Tuning an antibody against a PqqD family protein

The target is a PqqD family protein from Parasphingorhabdus sp., with this sequence: MATLRFGKLNLQRSPVSTDFDNKAYAVADGVSWTETGGDLVLFESKNGAYVGLNPTSSAIWRALIQGCSADEIVEKLVEQFNAETEILNQDVAQFLDQMVSRGLVLEIT

The starting antibody Fv, numbered sequentially along its heavy (H:) and light (L:) chains, is: VH: QVQLQESGPGLVKPSQTLSLTCTVSGYSEETIYRENWIRQHPGKGLEWIGYIFYNGRTYYNPSLKSRVTISRDTSKNQFSLKLSSVTAADTAVYYCARKEEKIWYWGQGTLVTVSS VL: DVVMTQSPLSLPVTLGQPASISCRSSQSLLLSVDFYELEWFQQRPGQSPRLLIYGGLNRASGVPDRFSGSGSGTDFTLKISRVEAEDVGVYYCYQKYTHPRTFGQGTKLEIK

Modelled complex:
Amino acid sequence: MATLRFGKLNLQRSPVSTDFDNKAYAVADGVSWTETGGDLVLFESKNGAYVGLNPTSSAIWRALIQGCSADEIVEKLVEQFNAETEILNQDVAQFLDQMVSRGLVLEIT
Amino acid sequence: QVQLQESGPGLVKPSQTLSLTCTVSGYSEETIYRENWIRQHPGKGLEWIGYIFYNGRTYYNPSLKSRVTISRDTSKNQFSLKLSSVTAADTAVYYCARKEEKIWYWGQGTLVTVSS
Amino acid sequence: DVVMTQSPLSLPVTLGQPASISCRSSQSLLLSVDFYELEWFQQRPGQSPRLLIYGGLNRASGVPDRFSGSGSGTDFTLKISRVEAEDVGVYYCYQKYTHPRTFGQGTKLEIK
Repeated sequence: MATLRFGKLNLQRSPVSTDFDNKAYAVADGVSWTETGGDLVLFESKNGAYVGLNPTSSAIWRALIQGCSADEIVEKLVEQFNAETEILNQDVAQFLDQMVSRGLVLEIT
Repeated sequence: QVQLQESGPGLVKPSQTLSLTCTVSGYSEETIYRENWIRQHPGKGLEWIGYIFYNGRTYYNPSLKSRVTISRDTSKNQFSLKLSSVTAADTAVYYCARKEEKIWYWGQGTLVTVSS
Repeated sequence: DVVMTQSPLSLPVTLGQPASISCRSSQSLLLSVDFYELEWFQQRPGQSPRLLIYGGLNRASGVPDRFSGSGSGTDFTLKISRVEAEDVGVYYCYQKYTHPRTFGQGTKLEIK
């Protein structure tokens, strides 16, 4: 029986490249998700880990699974949130960096 | 404020290429936007033709894909539509439209008639 | 392709009365809680389209508060609480969830 764990993803506002040229992303194998209270919870079956996404991260994930490029994700966020485009660029870059480093998302060239 | 104006011939003969240009004037600080072509057949609804994204990537309606080209000339603040091999079924009012954050800017539309 | 189905296609309304226009999509347009990739446009006679509602629920800048959007997932409604003479025109729903972008057939609002 797999051990259940809960974790939260928090976006950091630290220097991360926002140059999205020629990068595509895909959900890694063994990752599923469900809604809890309007936010997404990701489940990674290989390690039995759960990752809770806040509202911003949930919107990024939904756009990602639609096949949006990072630039298209930023466009969708600027429609929804009253934040500057540069802030949202950073949020998307931070999310993708964290998802790739956690093995939940794969960078495809 | 951003303003858009379509220009091009109002009459095109069958089998020719329909060519329209949209001139974008005014100022916007937005760096992410889509520049669309949308048409409306006489007495009918709106049909999306395609757009060019701010980074130059293009997306076309599959129903028109082999006949459509959308391009941008940033030095002239213009984007253009070319629709090849036209028939009478391509007679419509053609709009250019720019989508920014929460804002759409539309040209006034130009009627293009395809007739012998 | 996402099919957008509007009803009614013709909507005669008495001045000062409410109006309601339905739009149904062939698949969910959900981006996030209370935000959908659906927009409503108004086209007055002889004019270009004008954005009324974005995100399914949100009034665009400069749009009178008698216009409101509601709905969820696949089922959306545009309401006008009190129809005025200037509201005559054709109303379109539009999805930007996926490519190709698609419009509903349009609803022609007339004063009877």

All structures here, and all verdicts on whether a mutation helps binding, hurts it or leaves it alone, are computed rather than measured.

The first trial changes K to R at position H:102, and is predicted to strengthen binding. The lysine rests against the target's E79 and hydrogen bonds to N82 (target residues carry no prefix). Arginine still leans on E79, and bonds to the backbone of E79 and Q80. Its broad guanidinium group can serve several acceptors at once, which probably suits this helix end. The mutation enters the baseline, the best design so far.

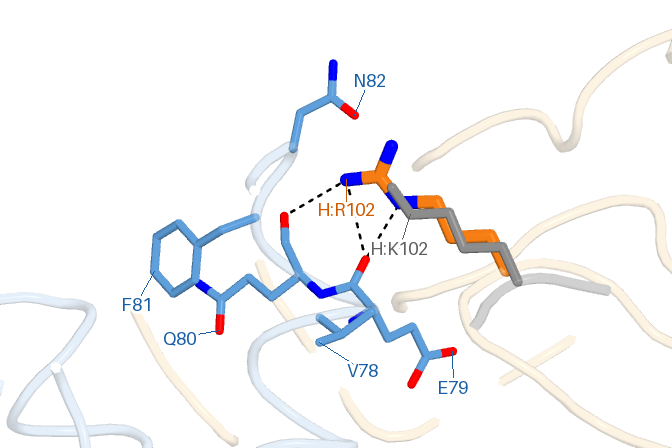
K to R at H:102 near E79, Q80 and N82, with the old side chain gray, the new one orange and target residues blue. The close-ups each come from a single predicted structure, whose polar contacts are dashed; only those that persist from model to model count as bonds in the text.

Next comes E to V at position H:101, which is predicted to leave binding about the same. Both side chains sit against V78, so the greasier partner brings no evident benefit here. H:N55 gains a hydrogen bond to D71, while H:I32 and H:Y54 lose some packing. The baseline keeps its glutamate.

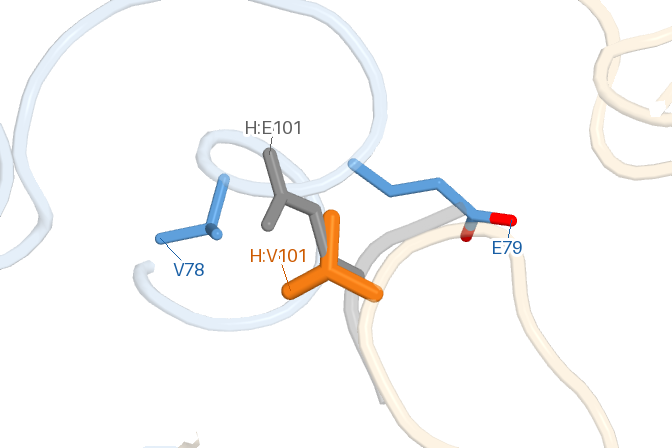
E to V at H:101, with V78 and E79.

Changing L to I at position L:30 is predicted to stabilize the complex. Either isomer lies against R62. Isoleucine branches closer to the backbone and may fit or steady CDR-L1 better, though the contacts show no difference. It is carried forward.

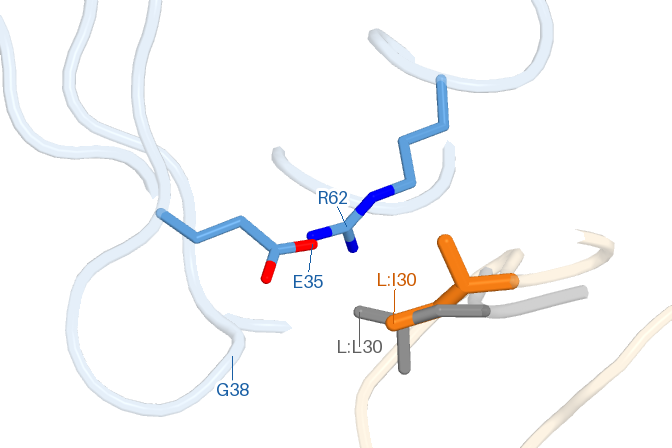
L to I at L:30, with E35, G38 and R62.

Next door, L to F at position L:31 is predicted to weaken binding. The leucine nestles against A59 and K76 while its backbone hydrogen bonds to R62. Phenylalanine adds contact with L77 but loses that bond, and L:I30 comes away from R62. The larger ring seems to nudge the loop out of place. Leucine stays.

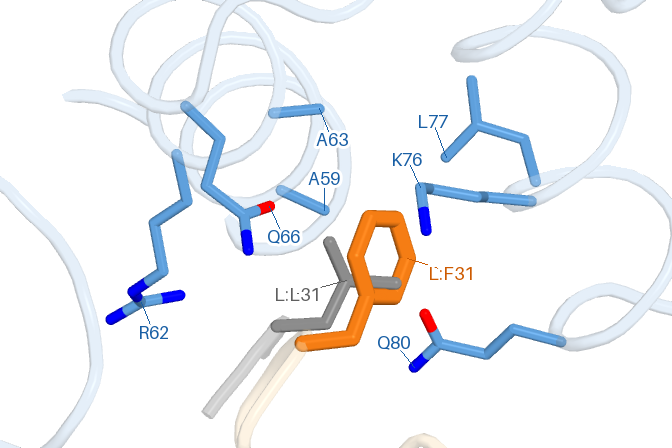
L to F at L:31, with A59, R62, K76 and L77.

Pairing K to R at position H:99 with L to W at position L:31 is predicted to destabilize the complex. H:99 keeps its salt bridge to E79. Tryptophan touches A63, Q66 and K76 and bonds to Q80, but the contacts of L:30 and L:31 with R62 vanish again. That echoes phenylalanine, although the arginine may share the blame. Neither is kept.

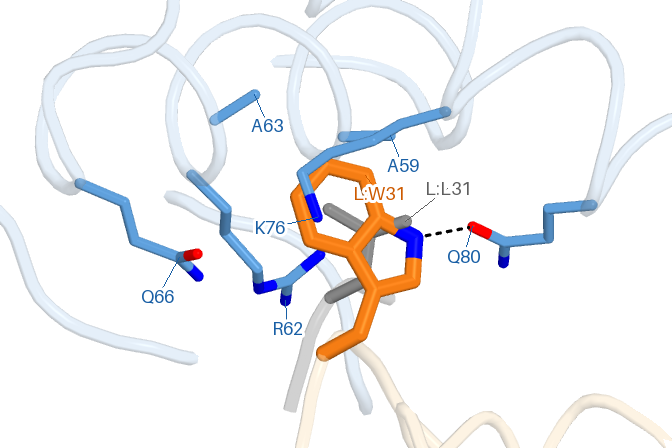
L to W at L:31, with R62, A63, Q66, K76 and Q80.

The following trial combines S to H at position L:32 with V to Q at position L:33, and predicted binding weakens sharply. Histidine lies against P55 and Q80 without the serine's hydrogen bond to Q80. Glutamine only grazes G37 and G38, whereas valine sits firmly on G38. Compact side chains may suit this stretch, and the baseline retains both.

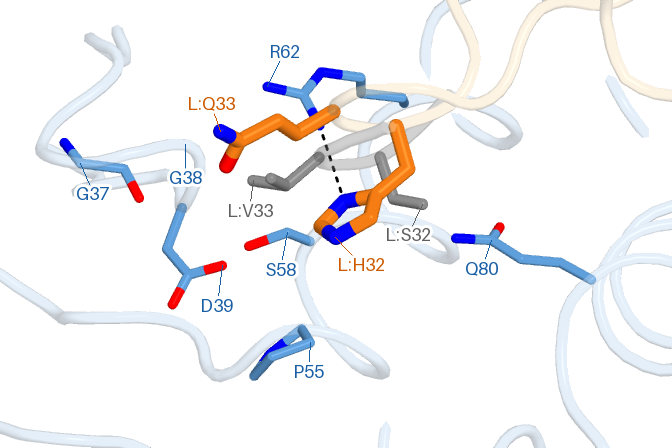
S to H at L:32 and V to Q at L:33, with G37, G38, P55 and Q80.

Together, R to N at position H:102 and S to L at position L:32 are predicted to destabilize the complex severely. No reliable pose emerges, so the new contacts are unknown. Asparagine is probably too short to replace arginine's bonds around E79, and leucine's side chain cannot hydrogen bond to Q80. Either could be responsible, and both are dropped.

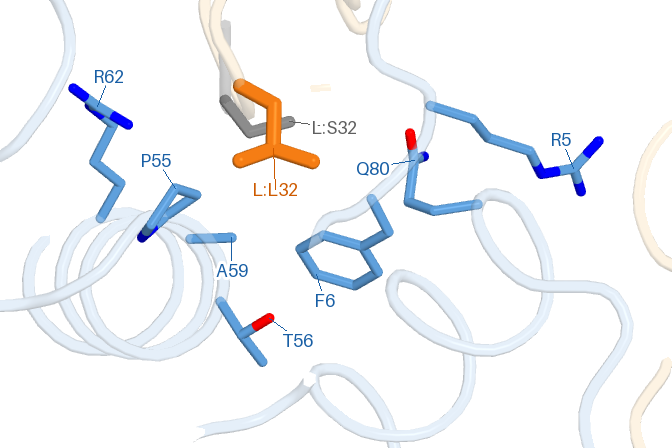
S to L at L:32, with P55, A59, R62 and Q80.

On its own, R to Y at position H:102 is predicted to weaken binding greatly. The pose is again too uncertain to read, but here a single mutation is responsible. A rigid, neutral ring presumably cannot stand in for a flexible cation beside E79. Arginine remains.

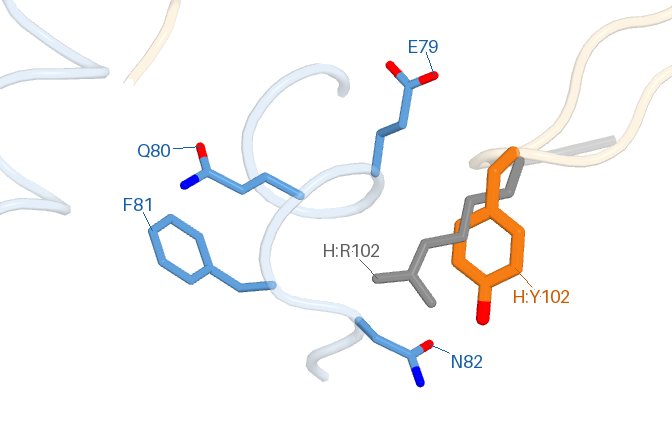
R to Y at H:102, with E79, Q80, F81 and N82.

In CDR-H2, R to F at position H:57 is predicted to destabilize the complex. A hydrogen bond to S69 gives way to packing on N22. A nonpolar ring is likely a poor match for this polar surface near the acidic D71, and it is not adopted.

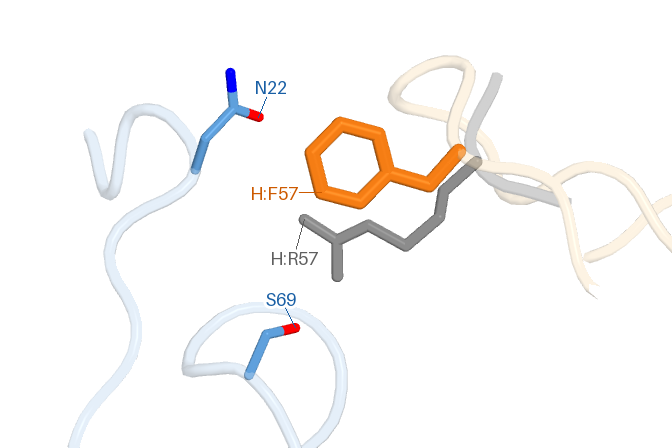
R to F at H:57, with N22 and S69.

Combining R to S at position H:34 with E to V at position H:101 is predicted to strengthen binding. The arginine's salt bridges to E72 and E75 disappear, and serine makes no lasting contact. Valine sits on V78, H:I32 shifts from V74 to V78 and T85, and H:R102 gains a bond from its own backbone to E79. Valine alone made little difference earlier, so the serine or the pairing probably matters, perhaps by letting the loops settle differently. Both join the baseline.

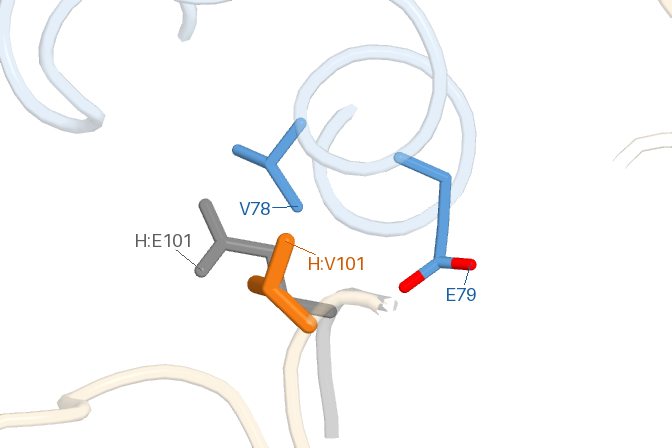
E to V at H:101, shown beside V78 and E79.

With Y to G at position H:51 and L to Q at position L:31, the complex is predicted to be far less stable. The tyrosine only brushes E72, but glycine may leave a gap within the antibody. Glutamine keeps the backbone bond to R62 and adds one to the backbone of A59, yet L:I30 again loses R62. The two effects cannot be separated, and the pair is discarded.

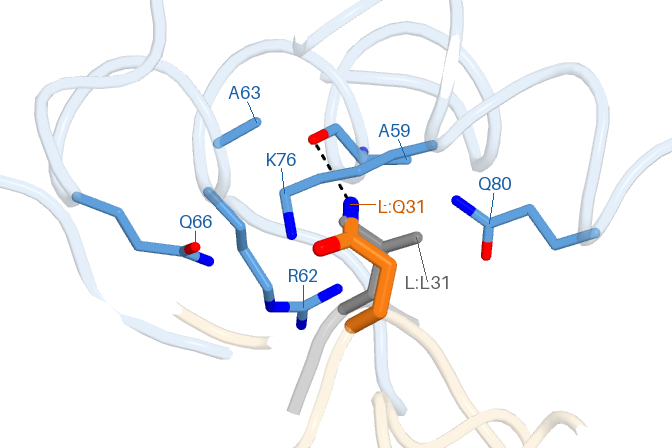
L to Q at L:31, with A59, R62 and K76.

Another trial makes G to A at position L:56 and Y to V at position L:97, and is predicted to stabilize the complex. L:56 has no steady target contact either way, and valine rests on Q66 as tyrosine does. Hydrogen bonds appear elsewhere: H:Y51 to E72, H:Y59 to S69 and L:Q27 to Q66. The smaller valine may let neighbors approach, though alanine could contribute indirectly. Both are carried forward.

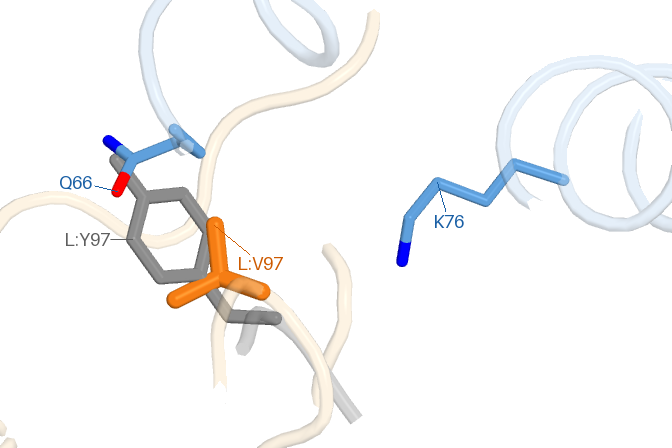
Y to V at L:97, with Q66 and K76.

Predicted binding hardly moves with Y to S at position H:59 plus E to I at position H:100. Serine gives up the tyrosine's bond to S69 and its packing on E72, while H:100 stays out of steady contact. New packing by H:I32, H:R57 and H:R102 may compensate. The baseline is unchanged.

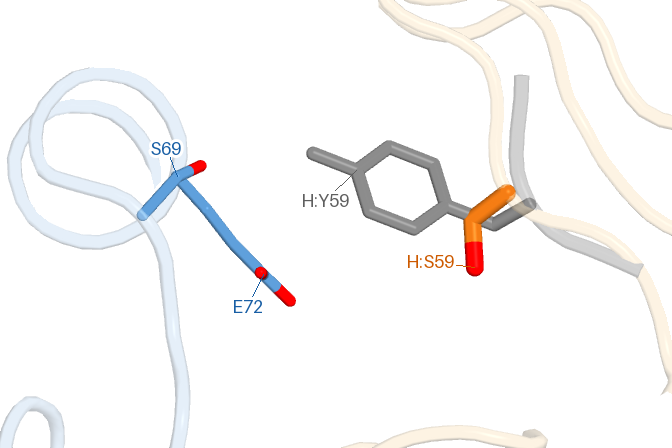
Y to S at H:59, with S69 and E72.

Swapping R to K at position H:57 is predicted to preserve binding. In the current baseline, arginine bonds to S69 and the backbone of F20 and forms a salt bridge with D71. Lysine keeps only the salt bridge. Given the phenylalanine result, the charge seems more important than the extra bonds. With nothing gained, arginine stays.

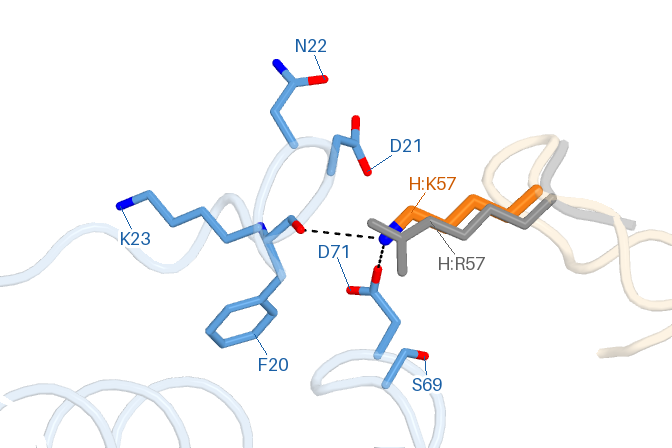
R to K at H:57, with F20, S69 and D71.

For Y to H at position H:59, the predicted stability is essentially unchanged. Histidine still packs on E72 and hydrogen bonds to it instead of S69, while L:R101 loses its salt bridge to E72. This looks like an even exchange at a tolerant position, and tyrosine is retained.

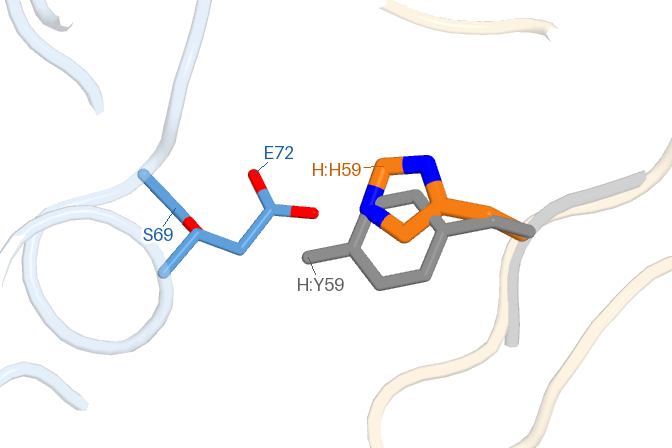
Y to H at H:59, with S69 and E72.

Making I to L at position L:30 and V to Y at position L:97 is predicted to weaken binding substantially. These restore two starting residues, which still touch R62 and Q66 respectively, and the tyrosine's backbone even bonds to K76. The contacts do not explain the drop. Since L:A56 is still present, it evidently cannot sustain the earlier gains without this pair. The baseline stands.

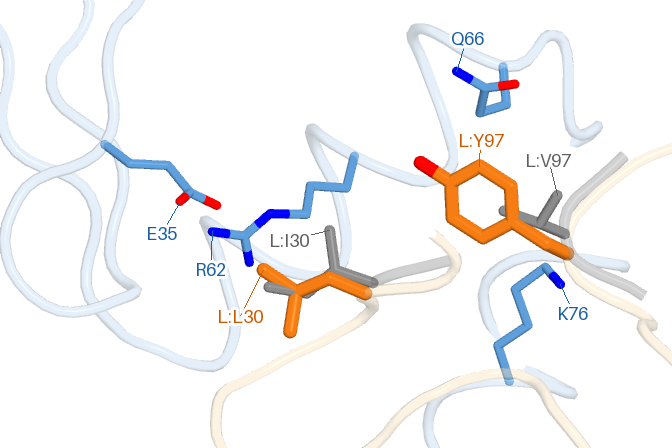
V to Y at L:97 and I to L at L:30, with R62, Q66 and K76.

The best design carries H:S34, H:V101, H:R102, L:I30, L:A56 and L:V97. It has a confidently modelled interface and is predicted to bind far more strongly than the start. Its sequence is: VH: QVQLQESGPGLVKPSQTLSLTCTVSGYSEETIYSENWIRQHPGKGLEWIGYIFYNGRTYYNPSLKSRVTISRDTSKNQFSLKLSSVTAADTAVYYCARKEVRIWYWGQGTLVTVSS VL: DVVMTQSPLSLPVTLGQPASISCRSSQSLILSVDFYELEWFQQRPGQSPRLLIYGALNRASGVPDRFSGSGSGTDFTLKISRVEAEDVGVYYCYQKVTHPRTFGQGTKLEIK

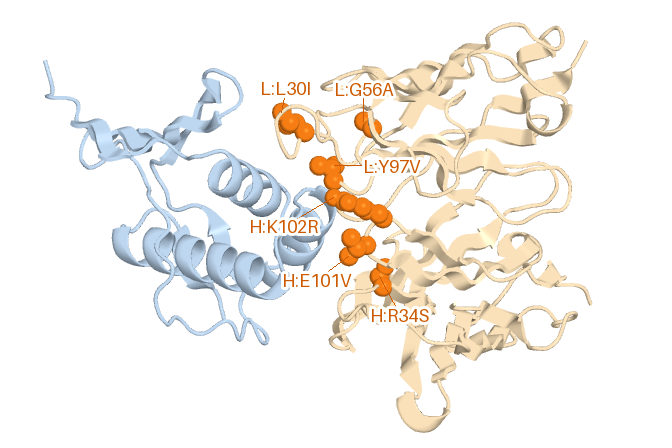
The final complex, with the target pale blue, the binder pale orange and side chains that differ from the start as orange spheres.

Against this target, the predictions favor positive charge at selected acidic sites: arginine at H:102 beside E79 and N82, supported by H:K99 and L:K96, and arginine or lysine at H:57 beside D71. Not every salt bridge is needed, as serine at H:34 with valine at H:101 shows. E72 is met by H:Y51, H:F53, L:H99 and L:R101, while H:59 is forgiving.

On the light chain, they favor modest aliphatic side chains: isoleucine at L:30 on R62, leucine at L:31 against A59 and K76, and valine at L:97 on Q66. They also favor keeping L:S32 bonded to Q80 and L:V33 against G38, although those were only changed in combinations. The choices to avoid are aromatic rings at H:57, H:102 and L:31, and mutations that pull CDR-L1 away from R62.